How can a small helical protein grip a surface where oily side chains lie among charges of both signs? This site on LptE, the LPS-assembly lipoprotein from Nevskiaceae, mixes leucine and phenylalanine with glutamate and arginine, so a binder must cover nonpolar patches without stranding the charges beside them. Nothing here has been made or assayed; all structures and effects on binding are computed.

The target sequence is: MRIALTGLWLALLSGCGFQFAGSRPLPAVLDSIYVDVEVPYRVSEPPLETALRARLSQRGAEVATRADQAETQLRLWDLVERRETLSLGPDGKALEYRLVISVRYEVRRAGKLLLPADTLSVSRDYSFQPNRILAKEAEEAQLREFLQGEMAELLLLRLEVGLRETPPEPANVVPLVPVPAPAG

The two-helix minibinder starts as: QLADILARNFQRFRRDLRQHQRLRQRYRRQGGSPQIERFFDRQLRRQVRQFVQELPELLRLAR

This is the structural model for those sequences.
């Protein structure tokens, strides 16, 4: 009796729901894409750009290295961060902070605007450990990287929703990996 | 498909909640304090607010 109940539960949990784990193809307009994250005085690739390229590539996109290699252009700008003090300790030093990161983005294809400019913002609260000044800076750097990774994930969800019904490519241009017709 | 995208957003939120709970439990095992509990309550409310605010944005884009 208990074995039959357990078998039914395992079948329900295991069998039907997990074929969706990261296997859904991207909208066709994202098959070939150029990602440009504009930062002033660029020293290195921002974590947001790295995370976006990685997530797009993991989903089957060809991420172009040059703008002229893709008709679809994801442009991001005004990547800014600010730190807000949330509370002070008894000595008047900050105890709790909030790191807020925001970015503006738009999507164009062949010069035509597909997604108008919009803003995405992510934030996380953290507390300062008063006896570790160097650890504070390292913790902020790790949090900044984490938040830019979260921003990349949220942005991809917005792109997938907003571009899911993009018109087919022109008849004289065949994509390298055609989007299959919907099963329904 | 919209349903898959909404499910992935919910899974992202659930991971965020599990991380919150793991960190909060660690602080409680180290003794905790009312100040630390209020910090985690505020953080949780902001995480929930961010998730709730993102859902209408996804639905608006889905129109």
């Amino acid at each position: 009796m208990r074995i039959a109940l357990t078998g039914l539960w395992l079948a329900l949990l295991s069998g039907c729901g997990f074929q969706f784990a990261g296997s859904r193809p991207l909208p066709a307009v994202l098959d070939s894409i150029y990602v440009d994250v504009e930062v002033p005085y660029r020293v290195s690739e921002p974590p947001l750009e790295t995370a976006l390229r990685a997530r797009l590539s993991q989903r089957g996109a060809e991420v172009a290295t040059r703008a002229d290699q893709a008709e679809t252009q994801l442009r991001l700008w005004d990547l800014v961060e600010r730190r807000e003090t949330l509370s002070l300790g008894p000595d008047g030093k900050a105890l709790e902070y909030r790191l807020v990161i925001s970015v503006r983005y738009e999507v164009r294809r062949a010069g035509k605007l597909l997604l108008p400019a919009d803003t995405l913002s992510v934030s996380r609260d953290y507390s300062f450990q008063p006896n570790r000044i160097l650890a504070k800076e390292a913790e902020e750097a790790q949090l900044r990287e984490f938040l830019q990774g979260e921003m990349a994930e949220l942005l991809l969800l917005r792109l997938e929703v907003g571009l899911r019904e993009t018109p087919p490519e022109p008849a004289n241009v065949v994509p390298l990996v055609p989007v299959p017709a919907p099963a329904g | 498909q919209l349903a898959d995208i909404l499910a992935r957003n919910f899974q992202r939120f659930r991971r965020d909640l599990r991380q919150h709970q793991r960190l909060r439990q660690r602080y409680r095992r180290q003794g905790g304090s009312p100040q630390i509990e209020r910090f985690f309550d505020r953080q949780l409310r902001r995480q929930v607010r961010q998730f709730v605010q993102e859902l209408p944005e996804l639905l608006r884009l889905a129109r």

Replacements always refer to the binder. Residues numbered above 63 are the target's, and lower-numbered ones are the binder's unless stated otherwise.

What does R8K+R15Q+Q50L do to the starting design? In the first helix, Arg8 forms a salt bridge with Glu160 and rests on Leu157, while Arg15 pairs with Glu153; in the second, Gln50 grazes the strand around Ser123. The combination is expected to reduce affinity greatly, and no reliable binding arrangement emerges. Glutamine lacks arginine's charge and lysine has less reach, so disrupted salt bridges are a plausible cause.

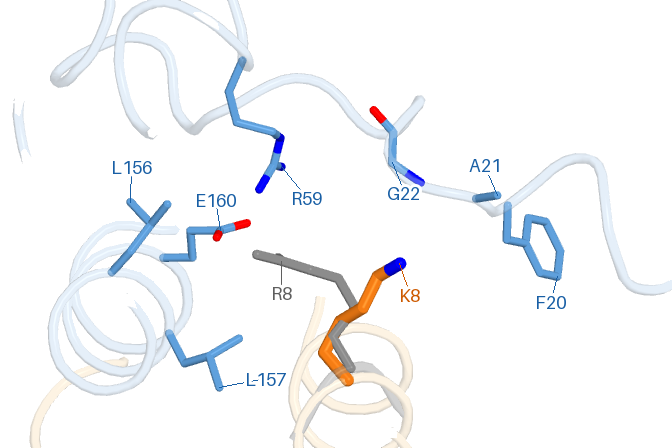
R8K, laid onto the earlier pose near target Leu157 and Glu160, with the old side chain gray, the new one orange and target residues blue. These views use one predicted model apiece and draw its polar contacts as dashes; the text counts only contacts that most of the models share.

How does R12V+D16S+I36L compare with the start? Arg12 pairs with Glu150 and lies against Glu153 and Leu154, Asp16 pairs with Arg124, and Ile36 has no steady partner. These replacements are expected to enhance affinity, and the variant becomes the running best. Val12 packs against Glu150, Glu153 and Leu154, Ser16 hydrogen-bonds to Arg124, and Leu36 brushes Ser127 and Gln129. Hydrogen bonds also appear from Gln19 to Arg124, Tyr27 to Glu139 and Arg46 to Ser123. Smaller side chains may let the first helix settle well enough to repay the lost salt bridges.

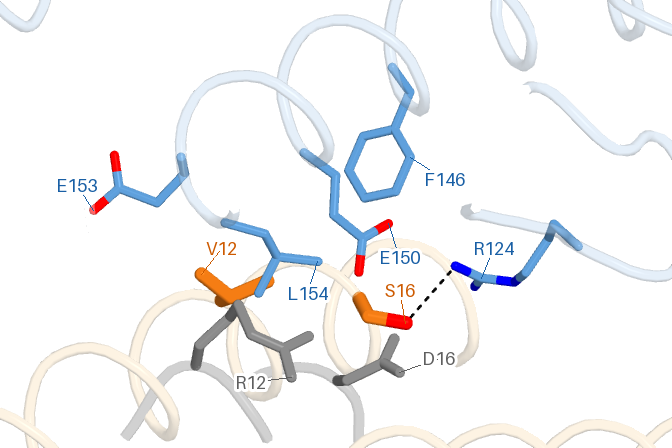
R12V and D16S with target Arg124, Glu150, Glu153 and Leu154.

What follows from R8V+S16W? Arg8 still holds Glu160, and Ser16 bonds to Arg124. A large reduction in affinity is expected, with the binder's placement left uncertain. Valine cannot make the salt bridge, and tryptophan may be too bulky for serine's space; either could be responsible.

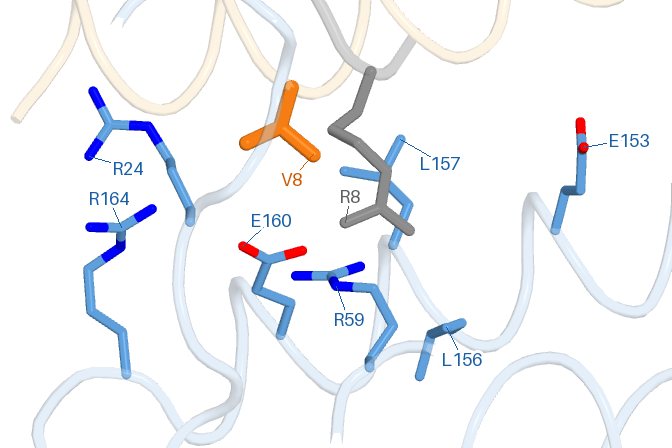
R8V near target Leu157 and Glu160.

How does the running best respond to Y27L+F39W? Tyr27 hydrogen-bonds to Glu139 and the backbone of Ser127, while Phe39 lies across Glu96, Asp125, Tyr126 and Ser127. The pair is expected to reduce affinity sharply and yields no trustworthy complex. Leucine has no hydroxyl for those bonds, and tryptophan may not fit the strand surface as phenylalanine does.

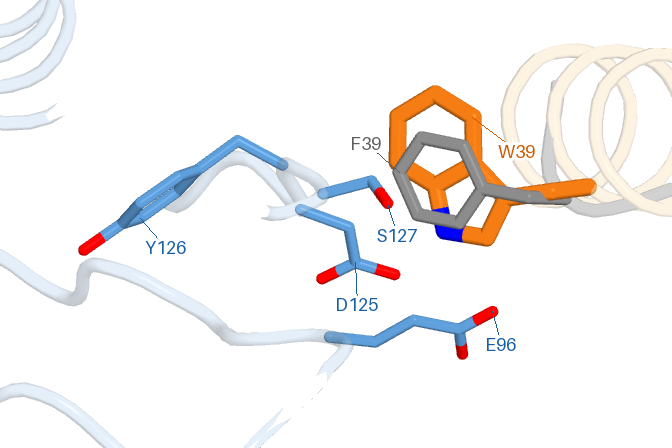
F39W, laid onto the earlier pose beside target Glu96, Asp125, Tyr126 and Ser127.

What about S16N+Q43V? Ser16 bonds to Arg124, and Gln43 leans on that arginine while bonding to the backbone of Asp125. Affinity is expected to fall. Asn16 turns to Glu150, and Val43 merely packs on Asp125. Both positions give up Arg124 and the backbone bond disappears, which probably outweighs the new contacts.

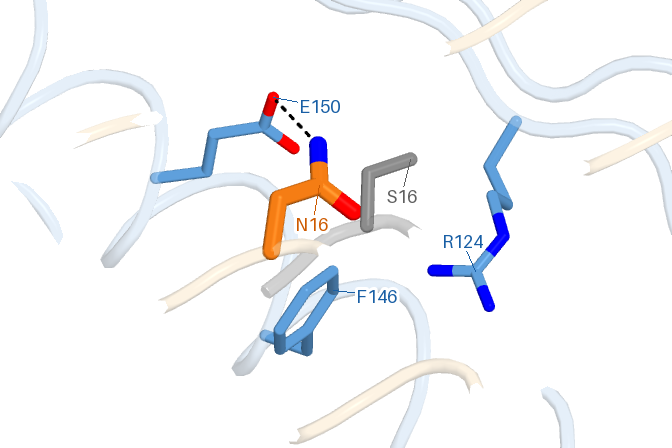
S16N among target Arg124, Phe146 and Glu150.

What is the effect of S16K+L61Q? Ser16 has Arg124 as its partner, and Leu61, near the binder's end, rests on Arg158 and Val161. This round is expected to reduce affinity severely, and no dependable pose is found. Lysine would bring bulk and positive charge beside an arginine, while glutamine would make a nonpolar contact polar.

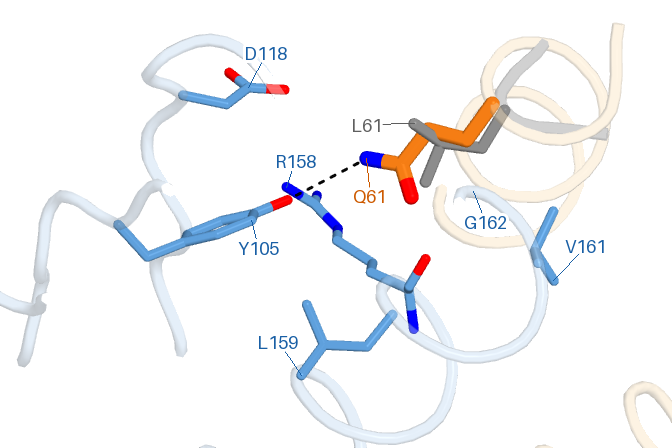
L61Q near target Arg158 and Val161.

Where does Q11R+R46W lead? Gln11 has no regular contact, whereas Arg46 pairs with Asp125, bonds to Ser123 and lies against the like-charged Arg98. Much lower affinity is expected. The binder shifts, with Arg11 reaching Glu96 and Trp46 meeting Phe146, while the Val12–Glu150 and Gln19–Arg124 contacts vanish. The new contacts apparently come at the cost of a better overall fit.

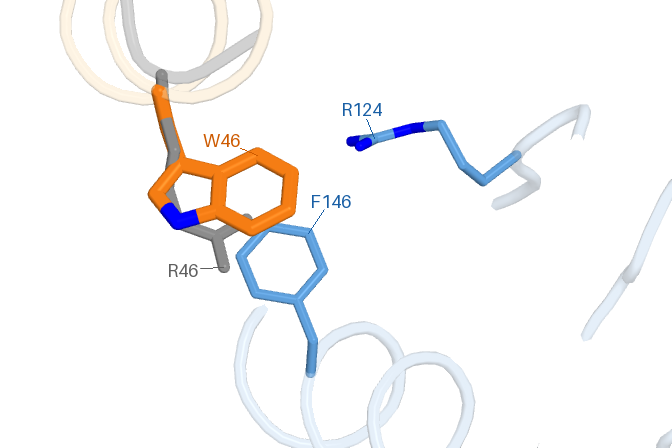
R46W with target Arg124 and Phe146, the old binder laid onto the new pose.

How does N9L+Q19R+Q50E fare? Asn9 only skims Leu154 and Leu157, Gln19 bonds to Arg124 and touches Phe146, and Gln50 bonds to Ser123. The set is expected to enhance affinity and is carried forward as the running best. Leu9 packs on Leu157, Arg19 spans Leu143 and Phe146, and Glu50 keeps the Ser123 bond. Fuller coverage of the target's nonpolar helix face may explain the gain, even though Arg19 sits near the positive Arg124.

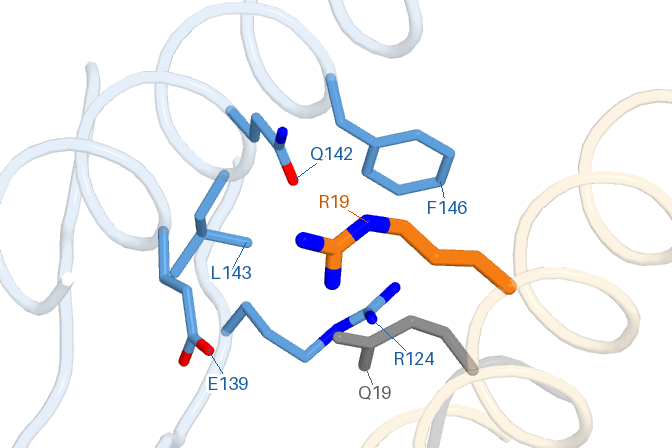
Q19R with target Arg124, Leu143 and Phe146.

What happens with R8H+Q21E? Arg8 pairs with Glu160 and covers Leu157, close to the target's Arg59; Gln21 makes no lasting contact. The replacements are expected to reduce affinity. His8 stays on Leu157 and hydrogen-bonds to Glu153 and the target's Arg24, but the salt bridge goes, as does a bond from Gln47 to Arg124. Since Glu21 also has no partner, position 8 is the likelier cause.

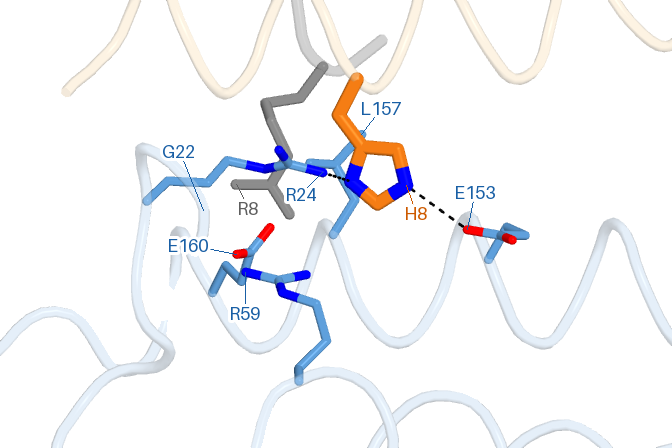
R8H with target Arg24, Glu153, Leu157 and Glu160.

What comes of D41E+Q47N+E54I in the second helix? Asp41 is free of the target, Gln47 packs against and bonds to Arg124, and Glu54 pairs with Arg158. A drop in affinity is expected. Glu41 stays free, the shorter Asn47 hardly reaches Arg124, and Ile54 lies on Leu154. Glu57 takes over Arg158, but Arg60 loses its salt bridge with Asp118. The added nonpolar contact seems insufficient compensation.

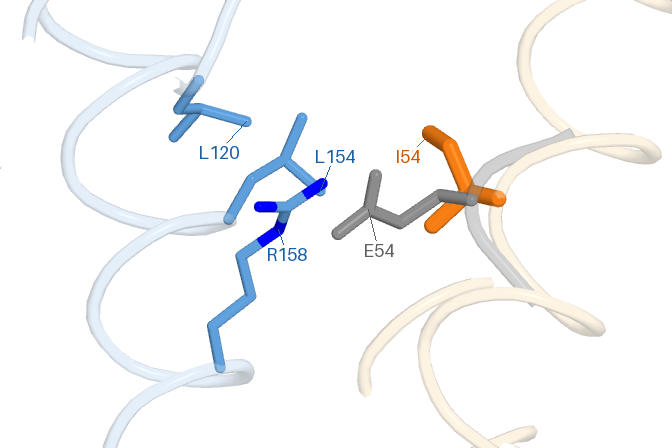
E54I near target Leu154 and Arg158.

How does A3M+A7S+F39Y change things? Ala3 has no steady partner, Ala7 touches the target's Ala21, and Phe39 covers Glu96 and Asp125 through Ser127. Together they are expected to reduce affinity. Neither Met3 nor Ser7 engages the target, and Tyr39 gains a bond to the Ser127 backbone but leaves Asp125. The binder moves and Arg19 slips off Leu143, so lost packing may outweigh the added bond.

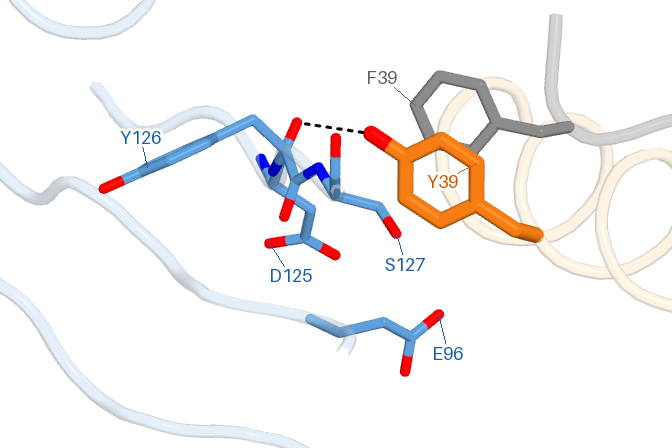
F39Y beside target Glu96, Asp125, Tyr126 and Ser127.

And R8H+Q35E? Arg8 retains its contacts with Glu160 and Leu157, while Gln35 has no stable partner. Affinity is expected to decline. His8 bonds to Glu153 and packs on Leu157, Glu35 remains unengaged, and Val12 loses Leu154. Histidine has now accompanied a loss alongside two different replacements away from the interface, strengthening the inference that arginine suits position 8.

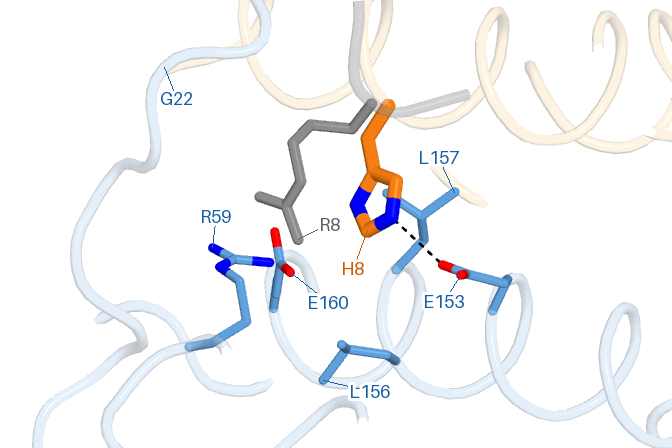
R8H with target Glu153, Leu157 and Glu160.

What does F13Y+Q47I bring? Phe13 lacks a steady target contact, and Gln47 both packs on and bonds to Arg124. This pair is expected to enhance affinity, making it the running best. In an adjusted pose, Tyr13 packs on Glu150 and Leu154, and Ile47 rests on Arg124. Glu50 gains a salt bridge with Arg124 and a bond to the Ser123 backbone, Ser16 bonds to Glu150, and Arg19 is no longer close to Arg124. This richer network probably explains the gain, though neither replacement can be credited alone.

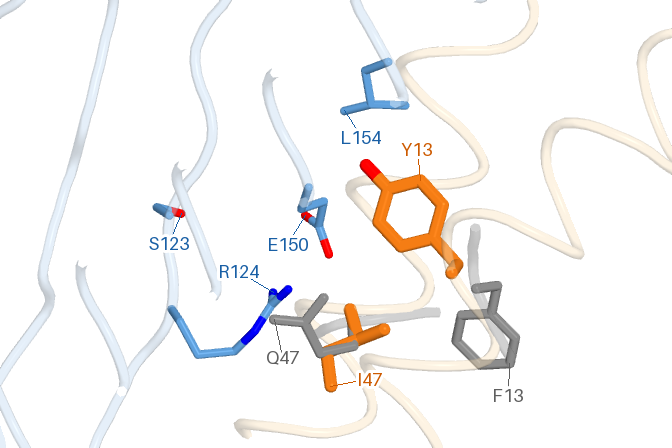
Q47I and F13Y with target Ser123, Arg124, Glu150 and Leu154.

How does R15H+R26N+I47E compare? Arg15 pairs with Glu153 and touches Phe146, Arg26 pairs with Glu139, and Ile47 lies on Arg124. The round is expected to reduce affinity. His15 keeps only Phe146, and Asn26 disengages. Glu47 forms a salt bridge with Arg124, but Glu50 loses its own and its backbone bond, and Tyr13 leaves Leu154. The new ion pair seems only to displace an existing one while others are sacrificed.

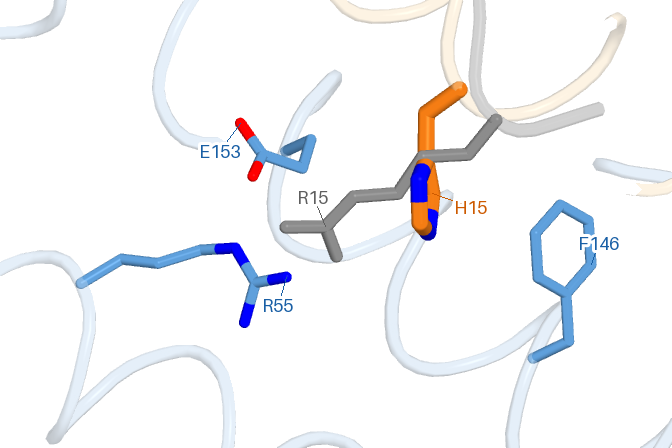
R15H with target Arg55, Phe146 and Glu153.

What results from R26F+L36I+I47L? Arg26 pairs with Glu139, Leu36 lightly meets Ser127 and Gln129, and Ile47 packs on Arg124. Weaker affinity is expected. Phe26 finds no partner, while Ile36 packs on Gln129 and Leu47 stays on Arg124. The Tyr13–Leu154 contact and Glu50's backbone bond are lost, so both the missing charge at 26 and the altered shape at 47 may matter.

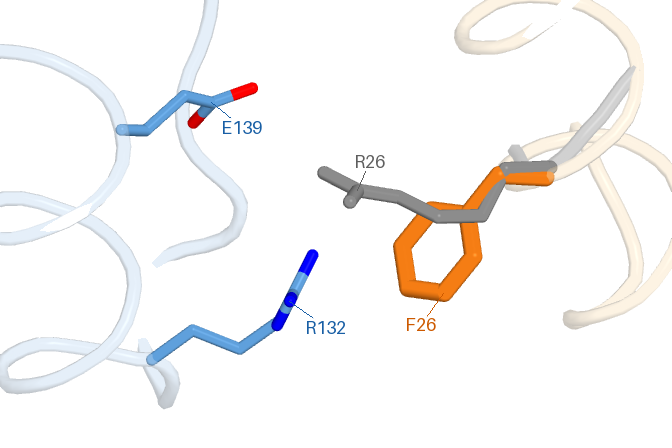
R26F near target Arg132 and Glu139.

What difference does L6F+L36F+R42S make? Leu6 has no regular partner, Leu36 grazes Ser127 and Gln129, and Arg42 pairs with Glu96. Affinity is expected to stay about the same, and the running best is retained. The pose shifts, with Phe6 unengaged, Phe36 on Gln129 and Ser42 just brushing Asp125. Either the salt bridge contributes little or the new packing offsets its loss.

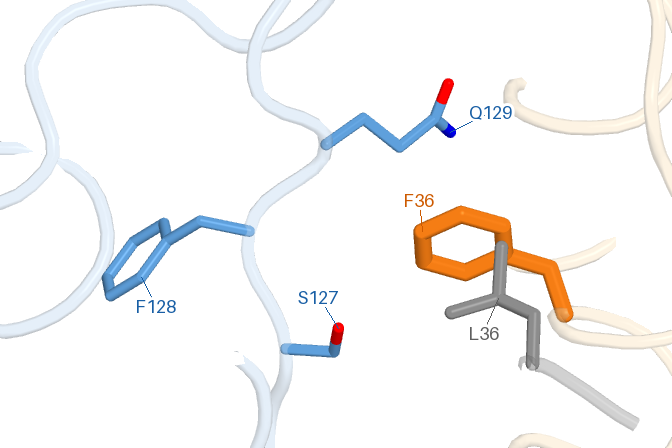
L36F beside target Ser127, Phe128 and Gln129.

The best design overall carries R12V+D16S+I36L, N9L+Q19R+Q50E and F13Y+Q47I. Its interface is modelled with confidence, and it is expected to have much higher affinity than the start.

Its sequence is: QLADILARLFQVYRRSLRRHQRLRQRYRRQGGSPQLERFFDRQLRRIVREFVQELPELLRLAR

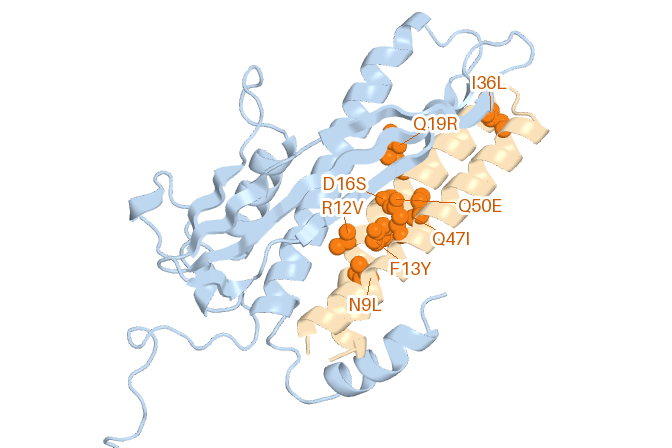
The final complex, with the target pale blue, the binder pale orange and side chains that differ from the start as orange spheres.

What, then, does this target want? With the caution that replacements were always tried in groups, the predictions favor nonpolar coverage of its helix face: Leu9 and Leu58 on Leu157, Val12 and Tyr13 on Leu154, Leu61 along Arg158, and the long chain of Arg19 over Leu143 and Phe146. Around this, they favor arginines at 8, 15 and 26 for Glu160, Glu153 and Glu139, and glutamates at 50 and 54 for Arg124 and Arg158. Near Arg124, they prefer a small, polar serine at 16 and isoleucine at 47. Along the strand, they favor Phe39 for packing, with Tyr27 and Gln43 bonding to the backbone and Arg46 kept in place.

The predictions argue against larger residues at 16 and 39, tryptophan at 46, a polar residue at 61, and removing the arginines that meet the target's helical glutamates. Salt bridges are not equally valuable, however: those at 12 and 16 are given up in a design predicted to bind better, so each must be weighed against the fit of the whole interface.